# Substitutions in a nanobody against a Pseudomonadota toxin

The target is a toxin from Pseudomonadota, or possibly one domain of it: MLELLVRPRARRDLKEIWRYTVQQWGAAQADQYLYDLDREIQELLKFPELGTPYEHVRAGYRRLHVKRHLVFYRRDGQRLEIVRVLHDAMDVKSHL

The starting nanobody, numbered sequentially along its chain, is: EVQLVESGGGLVQAGGSLRLSCVASGISPGLLQMAWYRQPPGNERDWVATILFGLIDYADSVKGRFTVSRDNAKNTLYLQMNSLEPEDTATYYCWDDFREIWGQGTLVTVSS

Structure prediction before any mutation:
């Protein structure tokens, strides 16, 4: 089983997503949304190739589209590293 | 309002075990980023372990001795502490990272 690492920046991204979603739709919706993101991230431990390559911006990066967010990750040996979780409407190049 | 209440602390001899509980009350927080911290007497709070849903990470000083688990039906986070040492003596707190709230703490004293 791959070892999961969530970078500090990605942990902050997740907290910001939760906070924004609470502000817009309430705590129950925010909890469910984060749960759904976590489930898809857990699938990456089983299937690390599930996302699509994103090499033209950053070598070795892959991205997985989950609902309204993009999960950017890379594999480093037996470790799967979550680098960022960004809204799908963002200019990703300026935030990586 | 969400509140966190720890329990299960007490006095135990070195080599012993304790199981701590952190019960979340209010709206279900079972899908939250949670952590255990501890504060030794006269010192700052130290990180012990983090759980994000099913992902668990431990401080080096407790790896192999402590285990975190969660029961979503009871909105309860657990810390199983085995092979306790006097250095584990502290007040143990649970933390909800998204809501930024602490529990009240539960005292663990490990005697030599």
């Amino acid at each position: 089983m791959l070892e999961l690492l969530v970078r500090p920046r990605a942990r902050r991204d997740l907290k910001e997503i939760w906070r924004y979603t609470v502000q817009q739709w309430g705590a129950a919706q925010a909890d469910q949304y984060l749960y759904d993101l976590d489930r898809e991230i857990q699938e990456l431990l089983k299937f690390p190739e599930l996302g699509t390559p994103y090499e033209h911006v950053r070598a070795g990066y892959r991205r997985l589209h989950v609902k309204r967010h993009l999960v950017f990750y890379r594999r480093d040996g037996q470790r799967l590293e979550i680098v960022r979780v960004l809204h799908d409407a963002m200019d990703v190049k300026s935030h990586l | 309002e969400v509140q966190l209440v720890e329990s299960g602390g007490g006095l135990v001899q070195a080599g012993g075990s304790l199981r701590l509980s952190c019960v979340a009350s209010g709206i279900s927080p079972g899908l939250l980023q949670m952590a255990w911290y501890r504060q030794p007497p006269g010192n700052e709070r130290d990180w012990v372990a983090t759980i994000l849903f099913g992902l668990i990470d431990y401080a080096d000083s407790v790896k192999g001795r402590f285990t975190v688990s969660r029961d979503n039906a009871k909105n309860t986070l657990y810390l199983q502490m085995n092979s306790l040492e006097p250095e584990d003596t502290a007040t143990y707190y649970c933390w909800d990272d998204f809501r930024e709230i602490w529990g009240q703490g539960t005292l663990v004293t490990v005697s030599s």

Every structure and binding outcome here is a computer prediction, with none measured by experiment.

Variant 1. The substitution p.Phe53Tyr adds a hydroxyl to a ring in the binder's CDR2 loop that rests against target Leu34 and Asp38. The variant is predicted to bind more weakly than the starting design, so Phe53 stays. Tyr53 contacts target Leu14 and Asp38 and makes a backbone hydrogen bond to Gln42, but loses Leu34. The hydroxyl may fit poorly in this largely hydrophobic site.

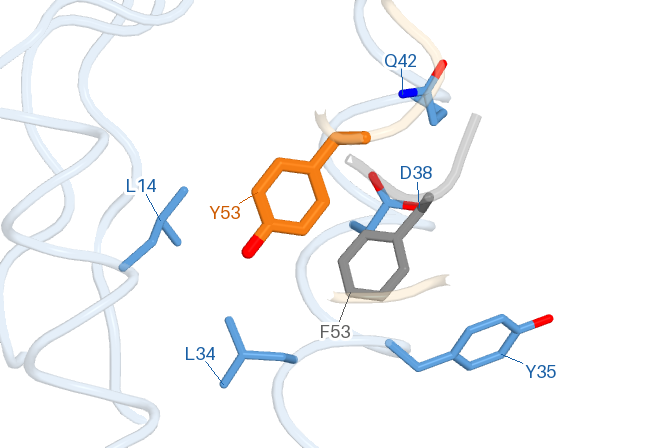
The p.Phe53Tyr site, with the old side chain gray, the new one orange, and target Leu14, Leu34, Asp38 and Gln42 blue. Here and below, any dashes link polar atoms that lie close in one sampled model; the discussion ignores those that don't recur across predictions.

Variant 2. In CDR2, p.Leu55Asn puts a polar amide in place of a leucine that touches Leu4 on a target strand. This is expected to enhance affinity, and the variant becomes the best design so far. Asn55 still touches Leu4, and two salt bridges appear: binder Asp57 to target Arg11, and binder framework Arg70 to target Asp38. The smaller residue may let the loop settle so that these charges meet.

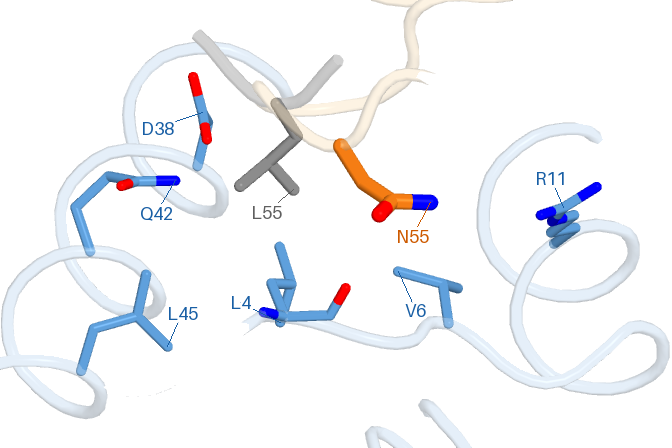
The p.Leu55Asn site with target Leu4, Val6, Arg11 and Asp38.

Variant 3. Binder Arg99, in CDR3, lies against target Trp18 and forms a salt bridge with target Asp31; p.Arg99Lys preserves its charge. The variant ranks lower and is dropped. Lys99 keeps both interactions, but in CDR1, Ser28 gains hydrogen bonds to target Ala27 and Asp31 while Pro29 loses target Asp31, Gln32 and Tyr35. Charge alone seems insufficient, and arginine's flat guanidinium group may position the loops better.

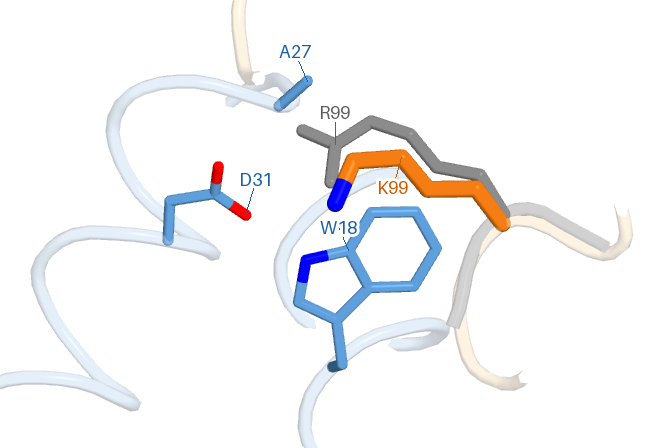
The p.Arg99Lys site beside target Trp18, Ala27 and Asp31.

Variant 4. Two CDR3 substitutions come together, p.Asp97Tyr and p.Arg99Ser. Asp97 holds target Lys15 through a salt bridge and a backbone hydrogen bond, while Arg99 engages target Trp18 and Asp31. Predicted binding is far weaker, and neither change is kept. The binder cannot be placed reliably on the target. Removing two salt bridges is a plausible cause, though the effects cannot be separated.

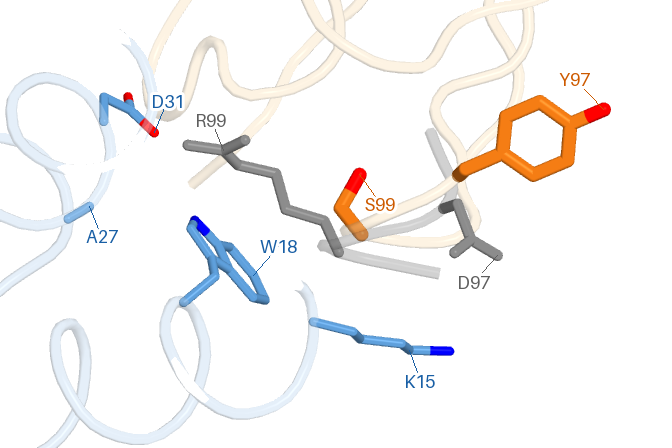
The p.Asp97Tyr and p.Arg99Ser sites with target Lys15, Trp18 and Asp31.

Variant 5. With p.Ile56Thr, a CDR2 residue that has no lasting contact with the target becomes more polar. The ranking is about the same, and Ile56 stays. Thr56 also makes no stable contact. Binder Phe98 gains target Leu14, while binder Pro29 loses target Gln32 and binder Asp57 loses its bridge to target Arg11. These shifts may offset one another.

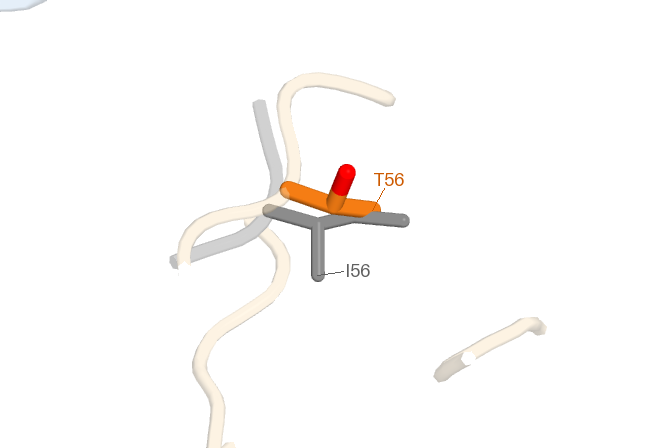
The p.Ile56Thr site, with no target residue near enough to draw.

Variant 6. In CDR1, p.Leu31Ile changes the branching of a side chain that does not steadily engage the target. Expected affinity is essentially unchanged, and the best design so far remains variant 2. Ile31 finds no regular partner either, which probably explains why this conservative exchange is tolerated.

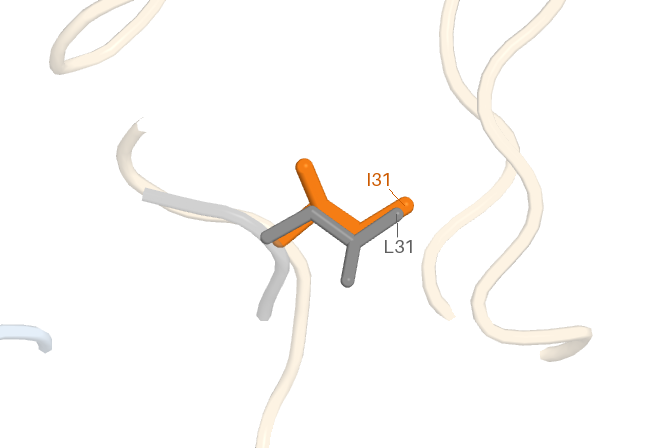
The p.Leu31Ile site, with no target residue in drawing range.

Variant 7. The pair p.Ile27Arg and p.Ser28Asn alters two CDR1 residues that only graze target Asp31. It ranks about level with the best design so far and is not carried forward. Arg27 has no stable contact, and Asn28 touches target Ala28. Binder Leu32 gains target Asp31 and binder Phe98 gains target Leu14, but binder Pro29 leaves target Asp31, Gln32 and Tyr35. The design appears to trade contacts of similar worth.

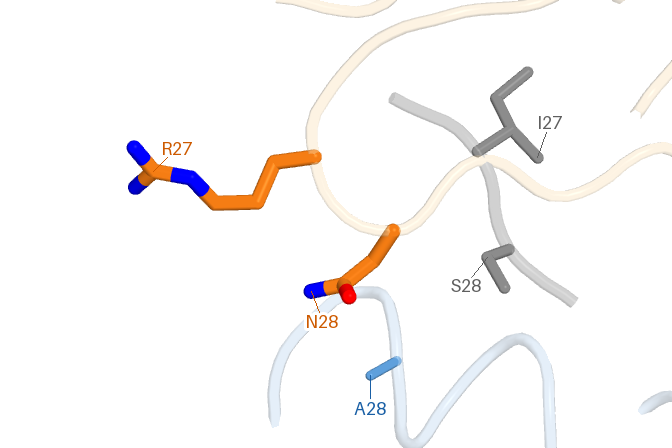
The p.Ile27Arg and p.Ser28Asn sites near target Ala28, with the old binder laid onto the new pose.

Variant 8. Here p.Leu31Ile, at a position without stable contacts, accompanies p.Asn55Ser, which replaces the asparagine touching target Leu4. The variant is predicted to bind more tightly, and both substitutions are kept. Ile31 still has no partner, whereas Ser55 touches Leu4 and hydrogen bonds to its backbone. Binder Phe98 gains target Leu14, and binder Glu100 loses its packing against target Lys15. Since p.Leu31Ile alone makes little difference, serine is the likely source of the gain, its short side chain placing a hydroxyl against the strand.

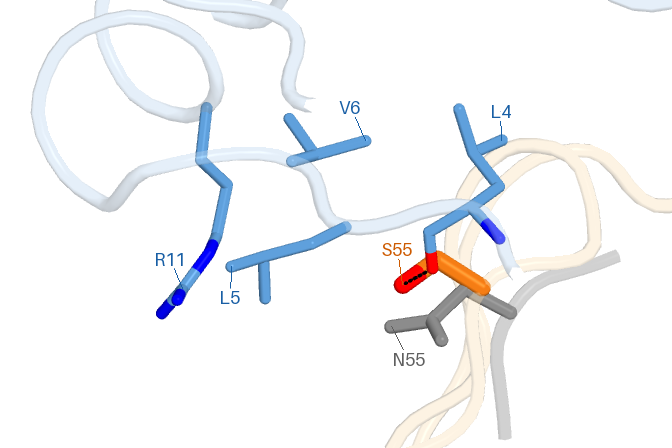
The p.Asn55Ser site with target Leu4, Leu5, Val6 and Arg11.

Variant 9. The substitutions p.Ser55Leu and p.Arg99Leu replace the serine bonded to target Leu4 and the arginine that meets target Trp18 and Asp31. Together they are expected to reduce affinity sharply, and both are discarded. No dependable binding arrangement emerges. Leucine's side chain can supply neither the hydrogen bond nor the salt bridge, so either loss could contribute.

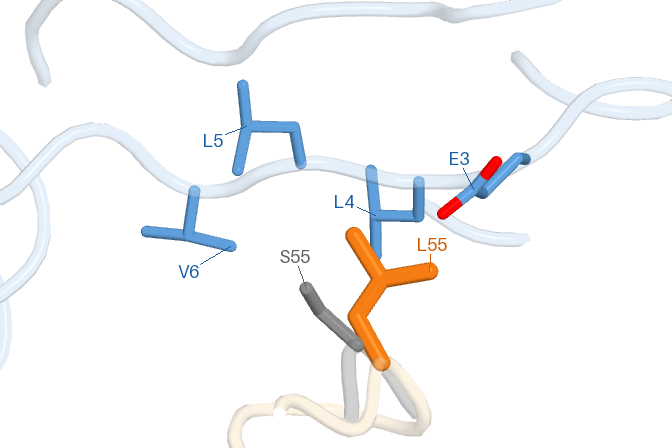
The p.Ser55Leu site near target Glu3 to Val6, with the variant laid onto the earlier design's pose.

Variant 10. This variant combines p.Ser55Phe with p.Phe98Ile. Ser55 bonds to target Leu4, and Phe98, in CDR3, sits among target Leu14, Lys15, Trp18 and Leu34. The pair ranks far lower and is set aside. Phe55 touches Leu4 without the hydrogen bond, and Ile98 retains only Trp18. Binder Leu52 and Phe53 also lose target Leu14 and Leu34, respectively. Both the missing bond and the thinner hydrophobic packing may matter.

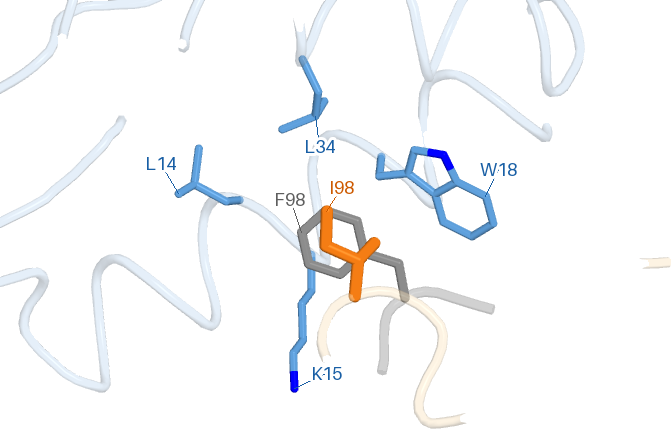
The p.Phe98Ile site among target Leu14, Lys15, Trp18 and Leu34.

Variant 11. On its own, p.Phe98Lys exchanges the ring contacting those same target residues for a flexible, charged chain. Weaker binding is predicted, so Phe98 remains. Lys98 touches target Trp18 and forms a salt bridge with Asp31, and binder Asn72 gains a hydrogen bond to target Asp38. However, binder Leu52 and Phe53 lose target Leu14 and Ile41, respectively, and binder Asp97 loses its backbone bond to target Lys15. The new polar contacts apparently cannot repay the lost packing.

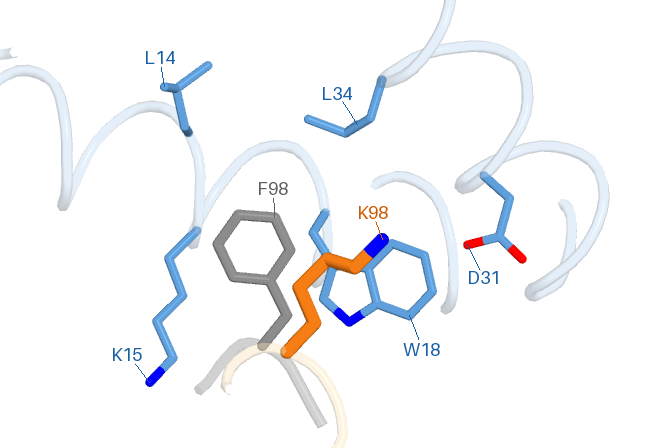
The p.Phe98Lys site with target Leu14, Lys15, Trp18, Asp31 and Leu34.

Variant 12. With p.Phe98Met, the binder residue lying among target Leu14, Lys15, Trp18 and Leu34 stays hydrophobic. The change is expected to hurt binding and is not adopted. Met98 keeps all of these partners except Leu14. Hydrophobicity alone thus seems inadequate; a flat, rigid ring probably fills the space better than a flexible chain.

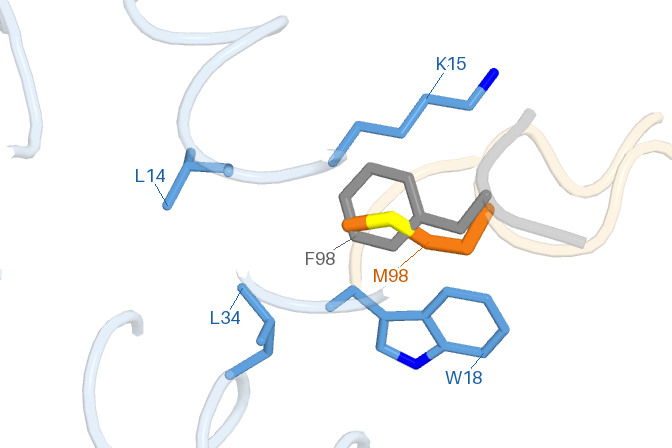
The p.Phe98Met site among target Leu14, Lys15, Trp18 and Leu34.

Variant 13. Now p.Arg99Leu is made alone, replacing the binder arginine that contacts target Trp18 and Asp31. The variant is predicted to bind far more weakly, and Arg99 stays. Leu99 touches Trp18 but has no salt bridge. Binder Pro29, Leu32 and Leu52 lose target Tyr35, Asp38 and Leu14, respectively, suggesting that arginine helps seat the other loops. This substitution could by itself account for the outcome of variant 9.

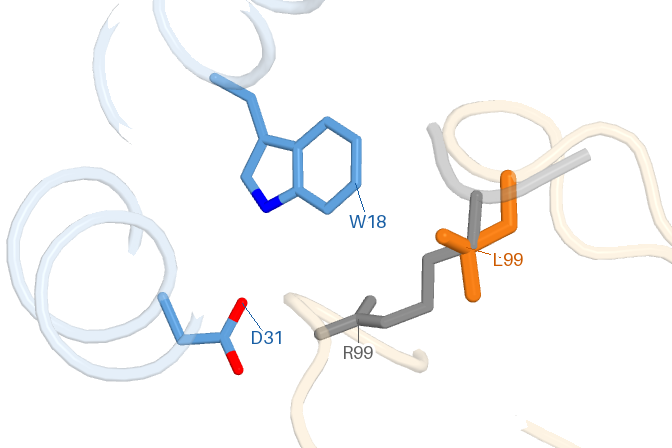
The p.Arg99Leu site beside target Trp18 and Asp31.

Variant 14. In CDR1, p.Gln33Asn shortens by one methylene a side chain with no persistent target contact. The variant ranks higher and becomes the best design so far. Asn33 does not steadily touch the target either. Binder Glu100 regains its packing against target Lys15, while binder Phe98 loses target Leu14. These contacts do not clearly explain the gain.

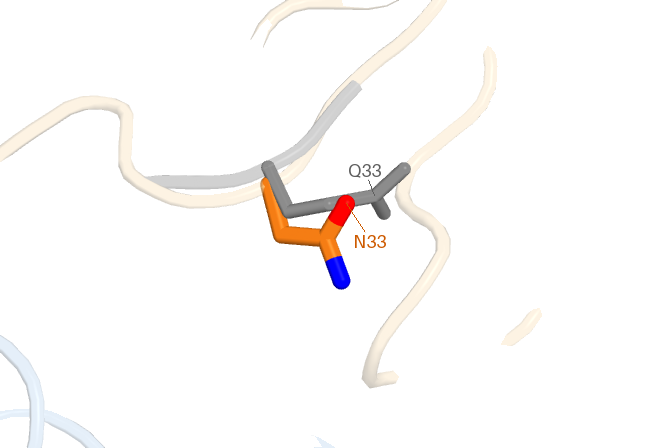
The p.Gln33Asn site, with no target residue close enough to show.

Variant 15. The substitution p.Arg99Val puts a short, branched residue where the binder's arginine reaches target Trp18 and Asp31. It is expected to reduce affinity and is not retained. Val99 only brushes Trp18 and cannot pair with Asp31. Binder Ile27 gains target Ala28, while binder Asp97 loses its packing against target Lys15. Taken with lysine and leucine, valine suggests that this position needs both arginine's charge and its shape.

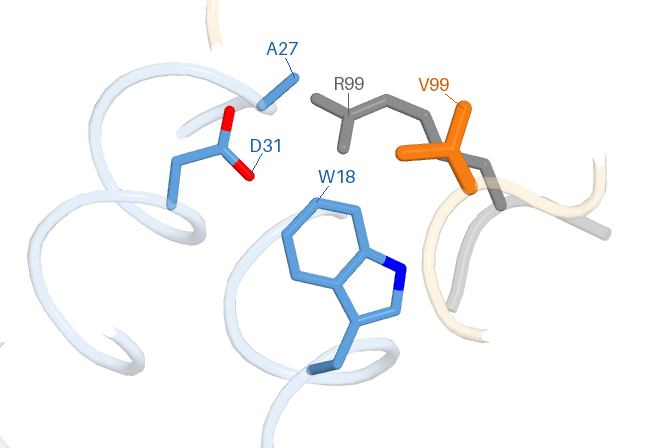
The p.Arg99Val site with target Trp18, Ala27 and Asp31.

Variant 16. The pair p.Phe98Asp and p.Arg99Phe replaces the CDR3 ring against target Lys15, Trp18 and Leu34 and the arginine against target Trp18 and Asp31. The variant ranks far lower, and neither substitution is kept. Its position on the target is too uncertain to assign contacts. Placing a carboxylate in a hydrophobic site and removing a salt bridge are both plausible causes.

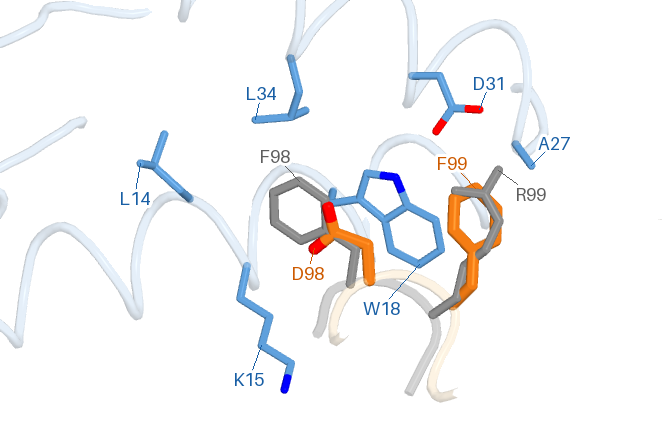
The p.Phe98Asp and p.Arg99Phe sites near target Lys15, Trp18, Asp31 and Leu34, with the variant laid onto the earlier design's pose.

The best design overall is variant 14, which carries p.Leu31Ile, p.Gln33Asn and p.Leu55Ser and is predicted to bind far more tightly than the starting nanobody. Its interface is modelled with confidence, and its sequence is: EVQLVESGGGLVQAGGSLRLSCVASGISPGILNMAWYRQPPGNERDWVATILFGSIDYADSVKGRFTVSRDNAKNTLYLQMNSLEPEDTATYYCWDDFREIWGQGTLVTVSS

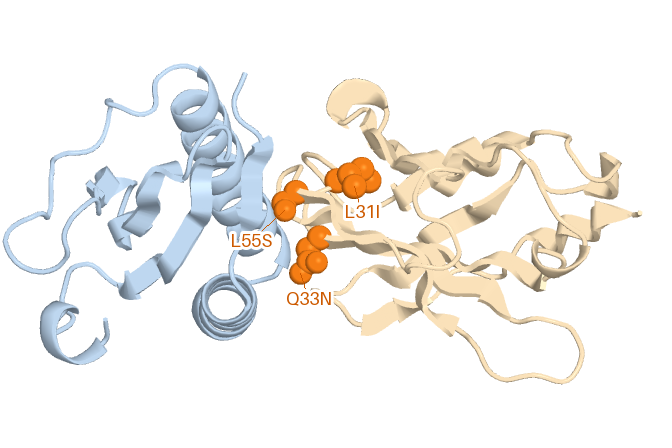
The final complex, with the target pale blue, the binder pale orange and the side chains that differ from the start as orange spheres.

The predictions favor a binder that covers the hydrophobic face of the target's helices and pairs with the charges around it. Phenylalanine is preferred at two central positions: binder Phe53 lies against target Leu14, Leu34, Leu37, Asp38 and Ile41, and binder Phe98 against target Lys15, Trp18 and Leu34. Binder Pro29, Leu32 and Leu52 extend this packing, although no variant tests them.

Around this core, the predictions favor arginine at binder position 99, against target Trp18 and Asp31, and a small polar residue at 55, with serine bonding to the backbone of target Leu4. Further modelled salt bridges, not tested individually, join binder Asp57 to target Arg11, binder Arg70 to target Asp38, binder Asp97 to target Lys15, and binder Glu100 to target Lys15 and Arg19. Asparagine is favored over glutamine at binder position 33 despite making no steady contact. The changes to avoid, on these predictions, are adding a hydroxyl to Phe53, exchanging Phe98 for a flexible or charged residue, and replacing Arg99 with an aliphatic residue or even lysine.